# A minibinder against the E subunit of NADH-quinone oxidoreductase

The surface covered by this 93-residue minibinder lay across two helices of the bacterial NADH-quinone oxidoreductase E subunit, the loop joining them, and a further loop beyond. It mixed nonpolar side chains with hydroxyl groups, charges and exposed backbone.

Target sequence: MNSFKYTSENEIKFQEYVSRYPKIDSCMLPALWLVQEQEGWVSPEAMVYVADRLGKTPIQVYEVATFYTMFNLKPIGKYHIELCKTVSCMVCGAKELKQYIKDVLGLESGQTSADGLFTFTEVECQGACGDAPMIALNNVYHGKLTKEKLEKIIWECKNAN

Starting binder sequence: GNGGEDSHLSKEESREDLFKFLKYLLLRTEDKEIRRLIREMMRALRKGEKVSPKVMEKALRLLEKAAKSSKDPFFKTLTVLFKYEIKRVKAQQ

The predicted pose of the binder on its target:
Amino acid sequence: MNSFKYTSENEIKFQEYVSRYPKIDSCMLPALWLVQEQEGWVSPEAMVYVADRLGKTPIQVYEVATFYTMFNLKPIGKYHIELCKTVSCMVCGAKELKQYIKDVLGLESGQTSADGLFTFTEVECQGACGDAPMIALNNVYHGKLTKEKLEKIIWECKNAN
Amino acid sequence: GNGGEDSHLSKEESREDLFKFLKYLLLRTEDKEIRRLIREMMRALRKGEKVSPKVMEKALRLLEKAAKSSKDPFFKTLTVLFKYEIKRVKAQQ
């Protein structure tokens, strides 16, 4: 019974994509991206759902979702912290932020905390060197971070639940 | 039922989809017993025969056990999708 469904907001976006593209096949990538924006990853249940919505088979959806490296095929936590590991960020203090994440959340890159709340990933080529060090938290950028600012962000995430 | 959540696939489409999943699973596991069960199911599918529910269920149990310890997200995903595929195929046979 663990079925996936678009939120009301994402359903609107989905209908816009379907109406905009002349072929339903062209909607596969946007449809999967909506899944990932909503859930942080493309679950097998979501693949079945997208297949049903687009009149495709699950294998056709699987083939697209696995061809593009931008799709996450593993569950992620409610809060996804992406830390830039570009050289300029590392010299500006990203290394200390990485150590702080390991110390406080117990996470190496690619791991999710035991409570399922946080996933930590190191990423390259953020393109915003002027605001280093920076993270993306659920795709929202936080720049010029200090350890204290990161601590506050993590505390707020823990206490929002 | 659940209209849009239920399969829109015909019996033939479901069997074809399962066959393709089995091909992908075969590429992702070295387990000799799992591979033998996969090939048995593929043979039945190719011949248009009923796929043994007992074989499907045994394969699922072995796949789920293997997937728990696997770090291969493709194998884990295929294992979960296999569960949905055999559920549909069993209902349609």

All structures and effects on binding were computed, not measured. Each variant was made from the current lead, the best design up to that point, and compared with it.

Binder helix 1 crossed the target from T57 to E63, and the loop preceding it met target G55, K56 and T57. Binder helix 4 ran from target L73 and K74, past Y62, to P44 and V48.

## Helix 4 and the neighbouring edge of helix 1

The L81F mutation replaced a helix 4 leucine that rested against target P44 and Y62. The variant was dropped, as it was predicted to bind the target worse. It could not be placed reliably on the target, so no contacts explained the loss, though a rigid ring may have been too bulky here.

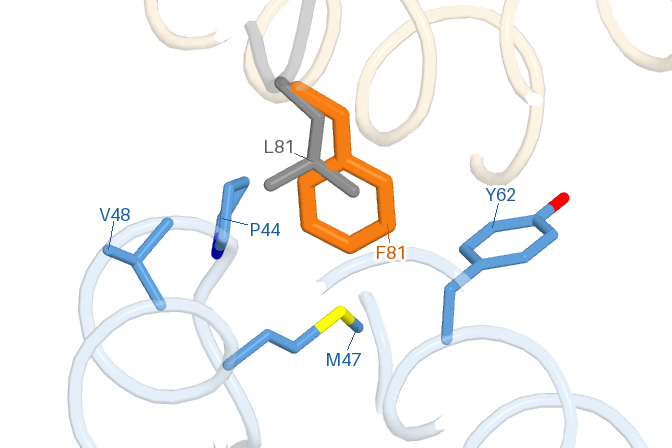
L81F is overlaid on the earlier pose near target P44, M47, V48 and Y62, with the old side chain gray, the new one orange and target residues blue. In every panel, a dashed line is a polar contact in that particular model; some don't hold up in repeat predictions, and the text doesn't count them.

Near the start of helix 4, F74R replaced a ring that touched target T66 and L73. Predicted binding after this mutation improved, and the variant became the current lead. The arginine gave up L73 but stayed against T66 and hydrogen-bonded to its backbone. A long hydrogen-bond donor probably suited this edge of the site better than a nonpolar ring.

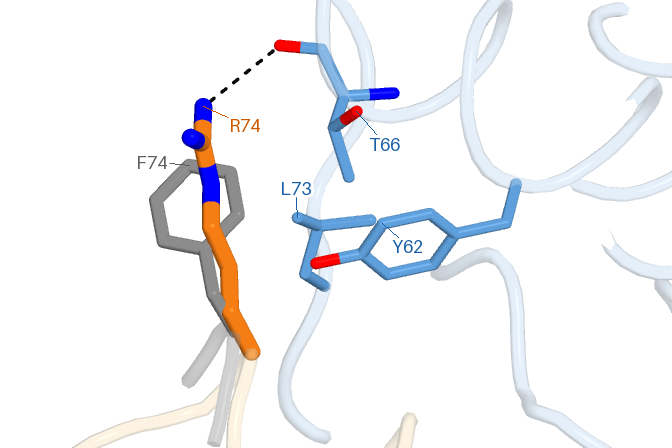
F74R is shown with target Y62, T66 and L73.

L81I rearranged the leucine that now touched target M47 as well as P44 and Y62. With this mutation included, the binder was expected to fall far short of the current lead. No dependable bound structure emerged. Isoleucine matches leucine in size but branches closer to the backbone, which suggested that shape mattered here.

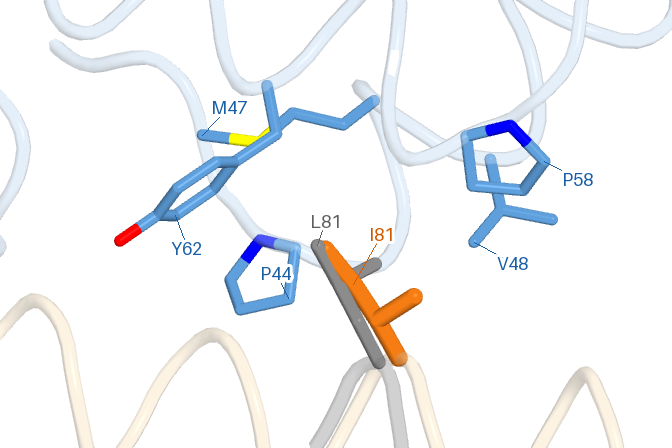
L81I is shown among target P44, M47, V48, P58 and Y62.

On helix 1, K20R exchanged a lysine lying against target I59 for another positive residue. Judged against the current lead, it conferred essentially no change in predicted binding and was not kept. The arginine retained I59 and formed a salt bridge with target E63. Exposed charge pairs often barely repay the cost of shedding water, which may have applied here.

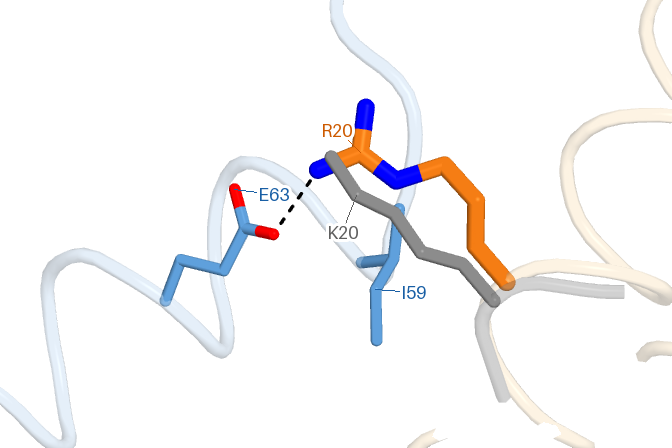
K20R is shown beside target I59 and E63.

Back on helix 4, L78Y altered a leucine that leaned on target Y62. When it was introduced, the modelled complex was far weaker. The binder's position became uncertain, perhaps because there was too little room for another ring beside Y62.

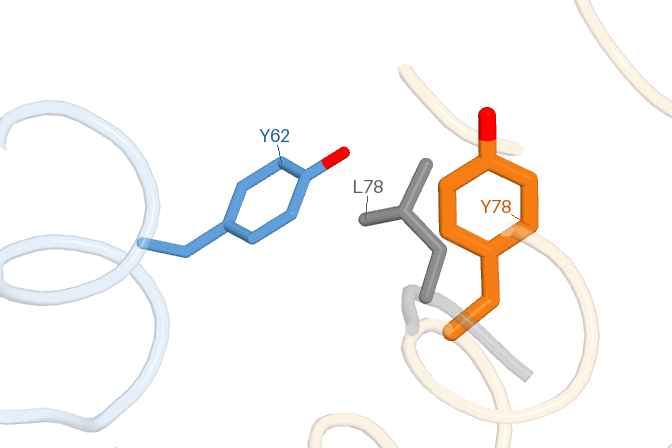
L78Y is shown with target Y62.

L78F and L81R together replaced the leucine on target Y62 and the one among target P44, M47 and Y62. This variant was discarded, with far worse predicted binding. It had no trustworthy placement. Crowding at position 78 or a buried charge at 81 could have been responsible, but the effects were not separated.

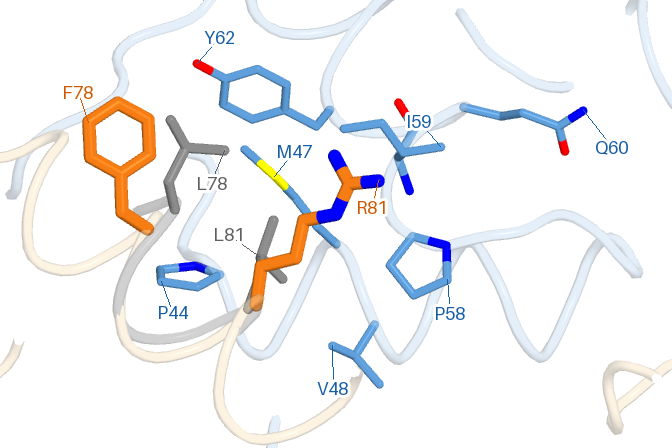
L78F and L81R are overlaid on the earlier pose near target P44, M47, I59 and Y62.

L81V shortened the side chain that reached target P44, M47 and Y62. Computed binding after the mutation was greatly reduced. The bound arrangement was unresolved, but valine plausibly lacked the reach of leucine, and its early branch is also less favorable in a helix.

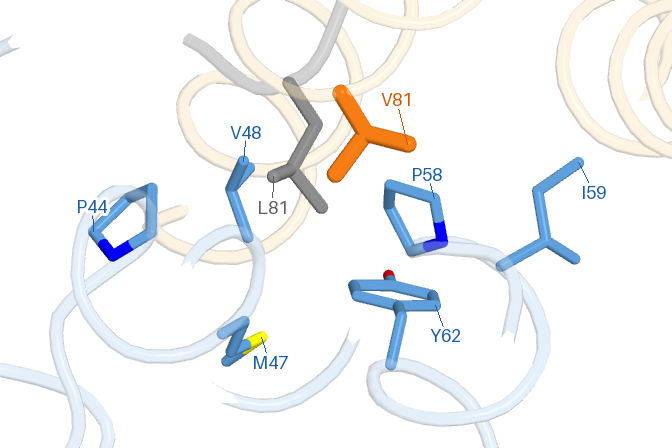
L81V is shown with nearby target residues, including P44, M47 and Y62.

## The N-terminal loop and helix 1

H8W enlarged a loop residue that touched target G55 and hydrogen-bonded to the backbone of target K56. With tryptophan included, the binder was predicted to track the current lead closely, so histidine stayed. The tryptophan kept the hydrogen bond and spread over target A51, D52, G55 and P58. The cost of ordering a flexible loop may have offset the wider contact.

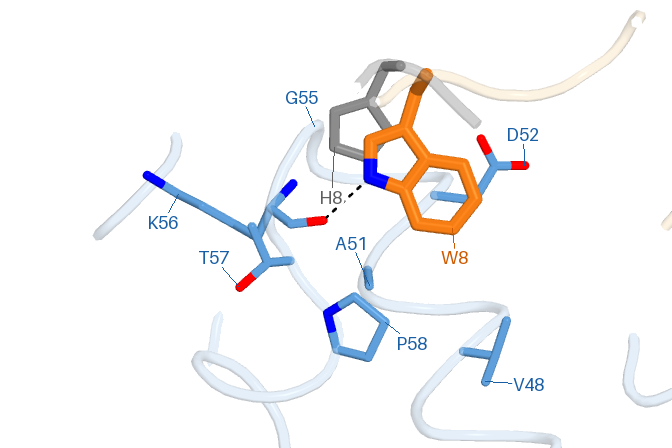
H8W is shown against target A51, D52, G55, K56 and P58.

L9M and K20R changed a loop leucine resting on target T57 and the lysine beside target I59. Relative to the current lead, the pair made no appreciable difference to computed binding and was set aside. Methionine still met T57, while arginine traded the I59 contact for a salt bridge with target E63. Both substitutions were conservative, which probably limited their effect.

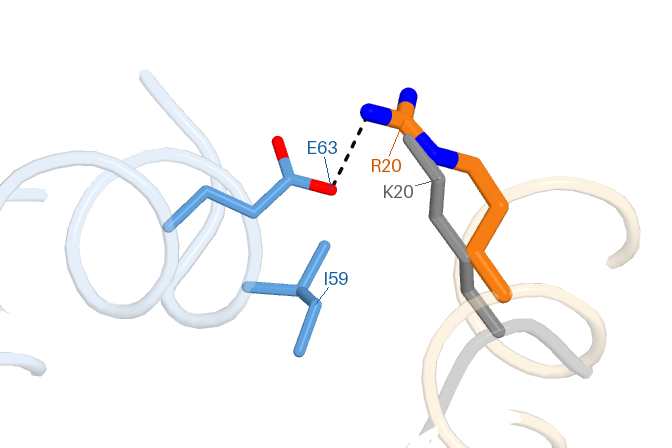
K20R, from the paired variant, is shown with target I59 and E63.

D17M removed a helix 1 aspartate that hydrogen-bonded to target T57 and lay against both T57 and I59. With methionine introduced, the complex was predicted to be much weaker. Its geometry could not be established, but methionine cannot reproduce a carboxylate's hydrogen bonding, a likely cause of the loss.

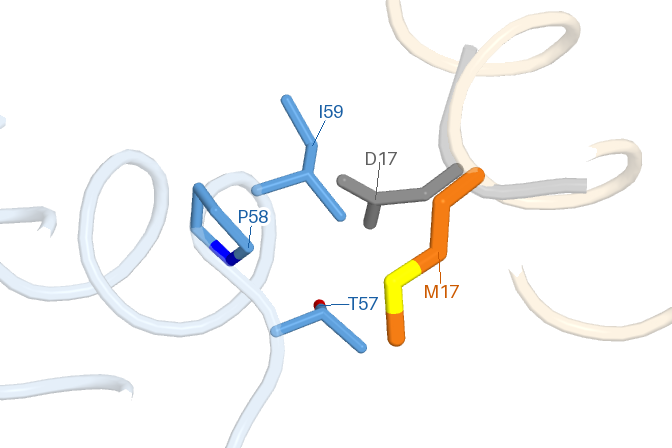
D17M is overlaid on the earlier pose beside target T57, P58 and I59.

E5A trimmed a loop glutamate that had no lasting contact with the target. The variant showed no predicted gain or loss and was not carried forward. Alanine found no stable partner either, suggesting that neither side chain contributed much.

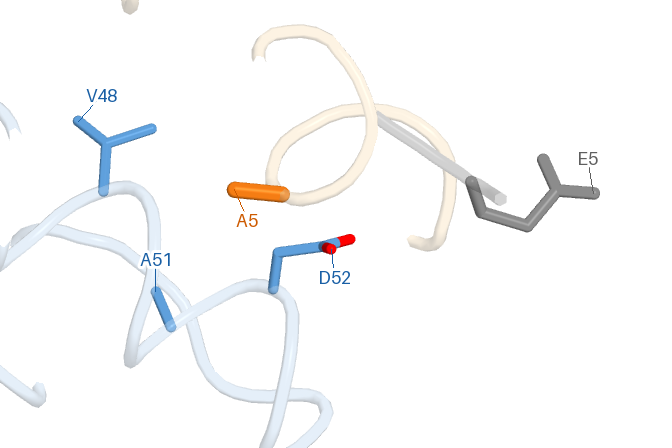
E5A is shown near target V48, A51 and D52, with the old binder overlaid on the new pose.

F21V shrank a helix 1 side chain that pressed against target P58 and I59. Predicted binding after this mutation improved greatly, and the variant, still carrying F74R, became the current lead. Valine touched only I59, and binder L81 lost its contact with target M47. These losses did not explain the gain, although removing the ring may have relieved crowding.

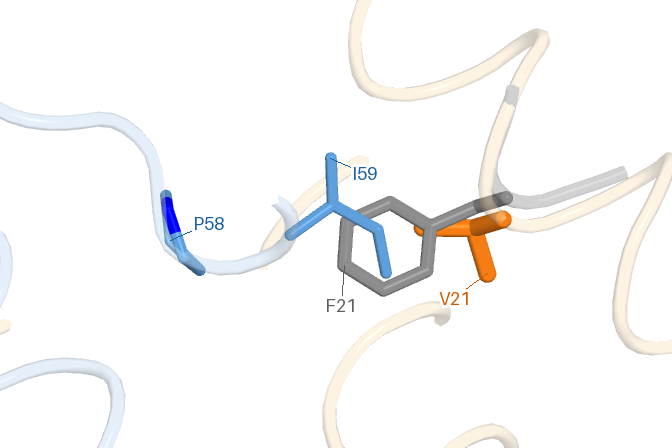
F21V is shown beside target P58 and I59.

G4W put a large ring on a loop glycine that had no regular partner on the target. With it included, the binder was expected to perform much like the current lead, and glycine was retained. The tryptophan reached target V48 and P58. As at position 8, contact made from a mobile segment seemed to be worth little.

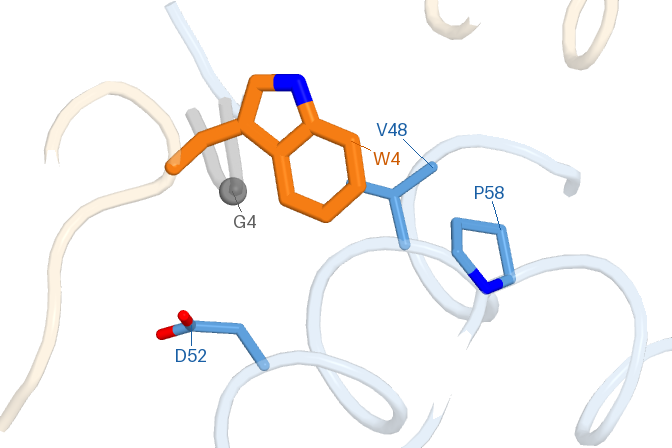
G4W is shown near target V48, D52 and P58, with the old binder overlaid on the new pose.

L9M and L27K changed the leucine on target T57 and a helix 1 leucine that did not consistently touch the target. Judged against the current lead, the pair conferred improved predicted binding, and both mutations were kept. Methionine met target P58 as well as T57, binder H8 regained its hydrogen bond to the target K56 backbone, and the new lysine made no steady contact. A better-seated loop or a more polar helix surface might have helped, but neither mutation was tested alone.

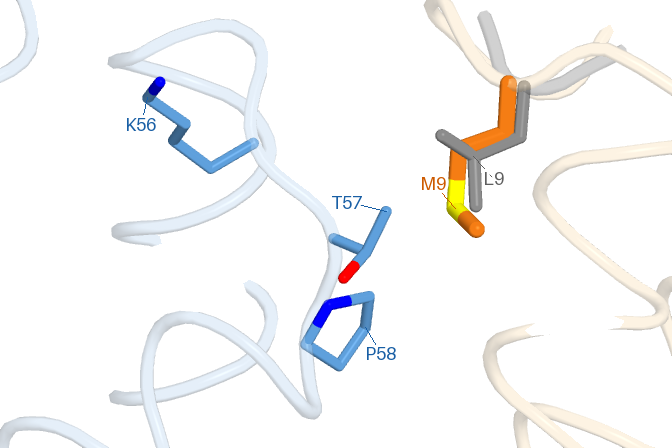
L9M is shown with target K56, T57 and P58.

D17M was then made in this new background, where the aspartate touched target T57 and I59 and hydrogen-bonded to T57 and the I59 backbone. Once it was introduced, the modelled complex was far weaker. Again no reliable placement was found, consistent with the aspartate serving as a polar anchor in both backgrounds.

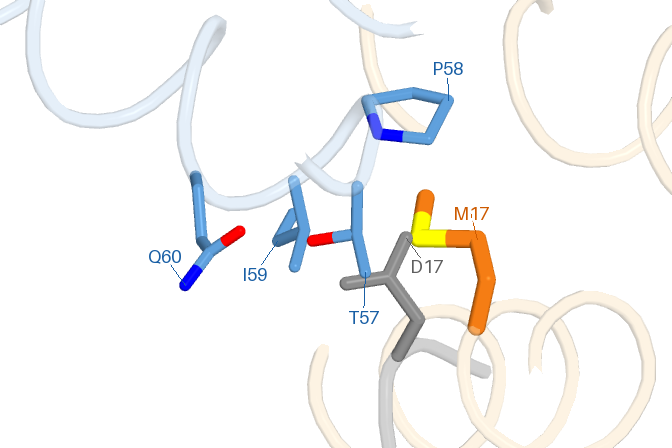
D17M is shown with target T57, P58, I59 and Q60.

## The two binder helices around target Y62

T77M and L78R replaced a helix 4 threonine nestled among target P44, M47 and Y62, and the adjacent leucine on Y62. The variant was dropped because its computed binding was far worse. No clear binding mode remained. Extra bulk at 77, a charge at 78, or both may have disrupted the close fit.

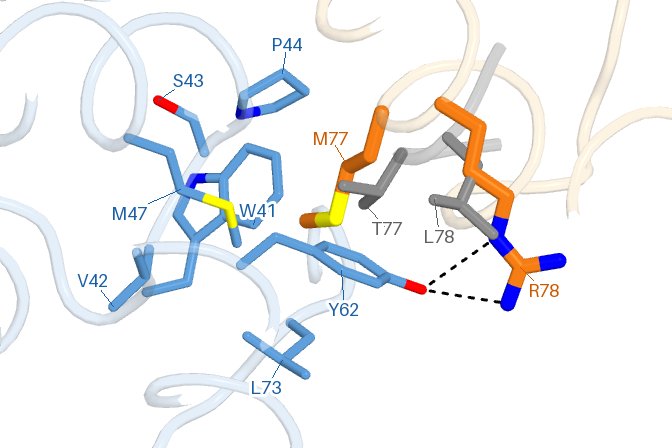
T77M and L78R are shown with target residues including P44, M47, Y62 and L73.

L81M and Y84F changed the leucine against target P44 and Y62 and the tyrosine against target V48. Predicted binding after these mutations was sharply reduced. Phenylalanine kept V48, while methionine touched target P44, M47 and P58 but left Y62. Binder H8 also lost target G55 and K56, and binder M9 lost P58. This suggested that the binder had shifted, though neither mutation could be singled out.

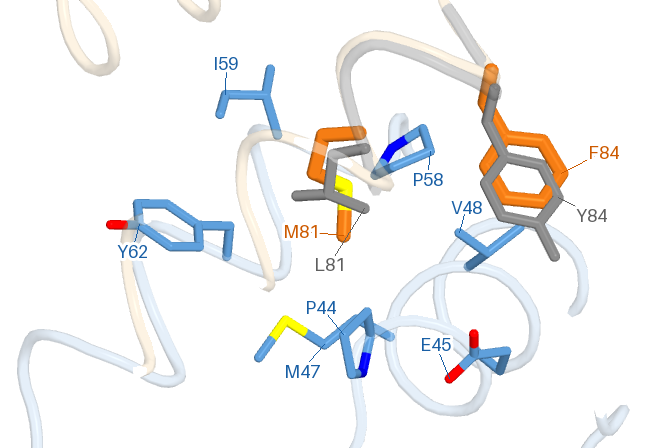
L81M and Y84F are shown with target P44, M47, V48, P58 and Y62.

On helix 1, D17T and Y24W replaced the aspartate bonded to target T57 and I59, and a tyrosine that lay across target I59, Y62 and E63 and hydrogen-bonded to E63. With both included, the binder was predicted to underperform the current lead by a wide margin. Its contacts could not be assigned with confidence. Losing the carboxylate, losing the tyrosine hydroxyl or enlarging the ring could each have contributed.

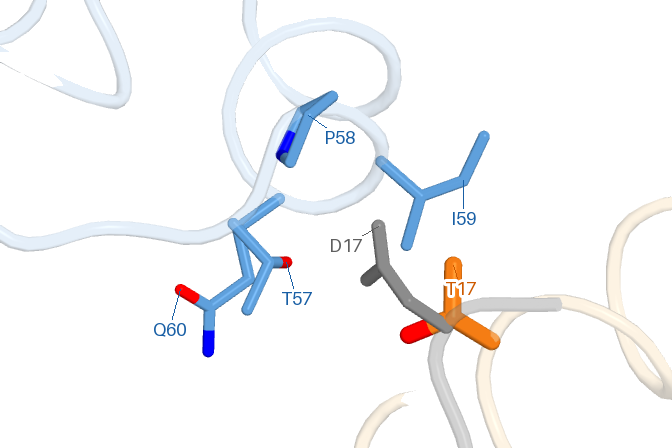
D17T is overlaid on the earlier pose near target T57, P58, I59 and Q60.

## The whole interface

The best design overall carried L9M, F21V, L27K and F74R. It was predicted to bind far better than the starting design, and its interface was modelled with confidence.

Final binder sequence: GNGGEDSHMSKEESREDLFKVLKYLLKRTEDKEIRRLIREMMRALRKGEKVSPKVMEKALRLLEKAAKSSKDPRFKTLTVLFKYEIKRVKAQQ

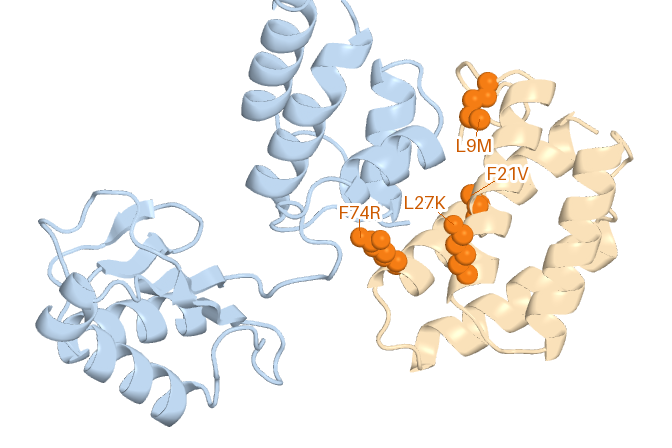
The final complex is shown with the target pale blue, the binder pale orange and the side chains that differ from the start as orange spheres.

On binder helix 4, the predictions favored a close, largely nonpolar fit over target P44, M47 and Y62, supplied by T77, L78 and L81 and flanked by V80 and Y84. Leucine was preferred to phenylalanine, isoleucine and valine at 81, and to tyrosine at 78. Paired mutations that put arginine at either position also fared badly. At position 74, by contrast, an arginine reaching the target T66 backbone was favored over phenylalanine.

On binder helix 1, the predictions favored aspartate at 17 for hydrogen bonds to target T57 and the I59 backbone, and a small nonpolar valine at 21 against I59. Binder Y24 and K20 supplied polar partners for target E63, although Y24 was never varied alone. Methionine at 9 and lysine at 27 were favored as a pair, while tryptophans in the N-terminal loop added contact without predicted benefit. The changes to avoid were those that removed the aspartate at 17 or reshaped the leucines at 78 and 81.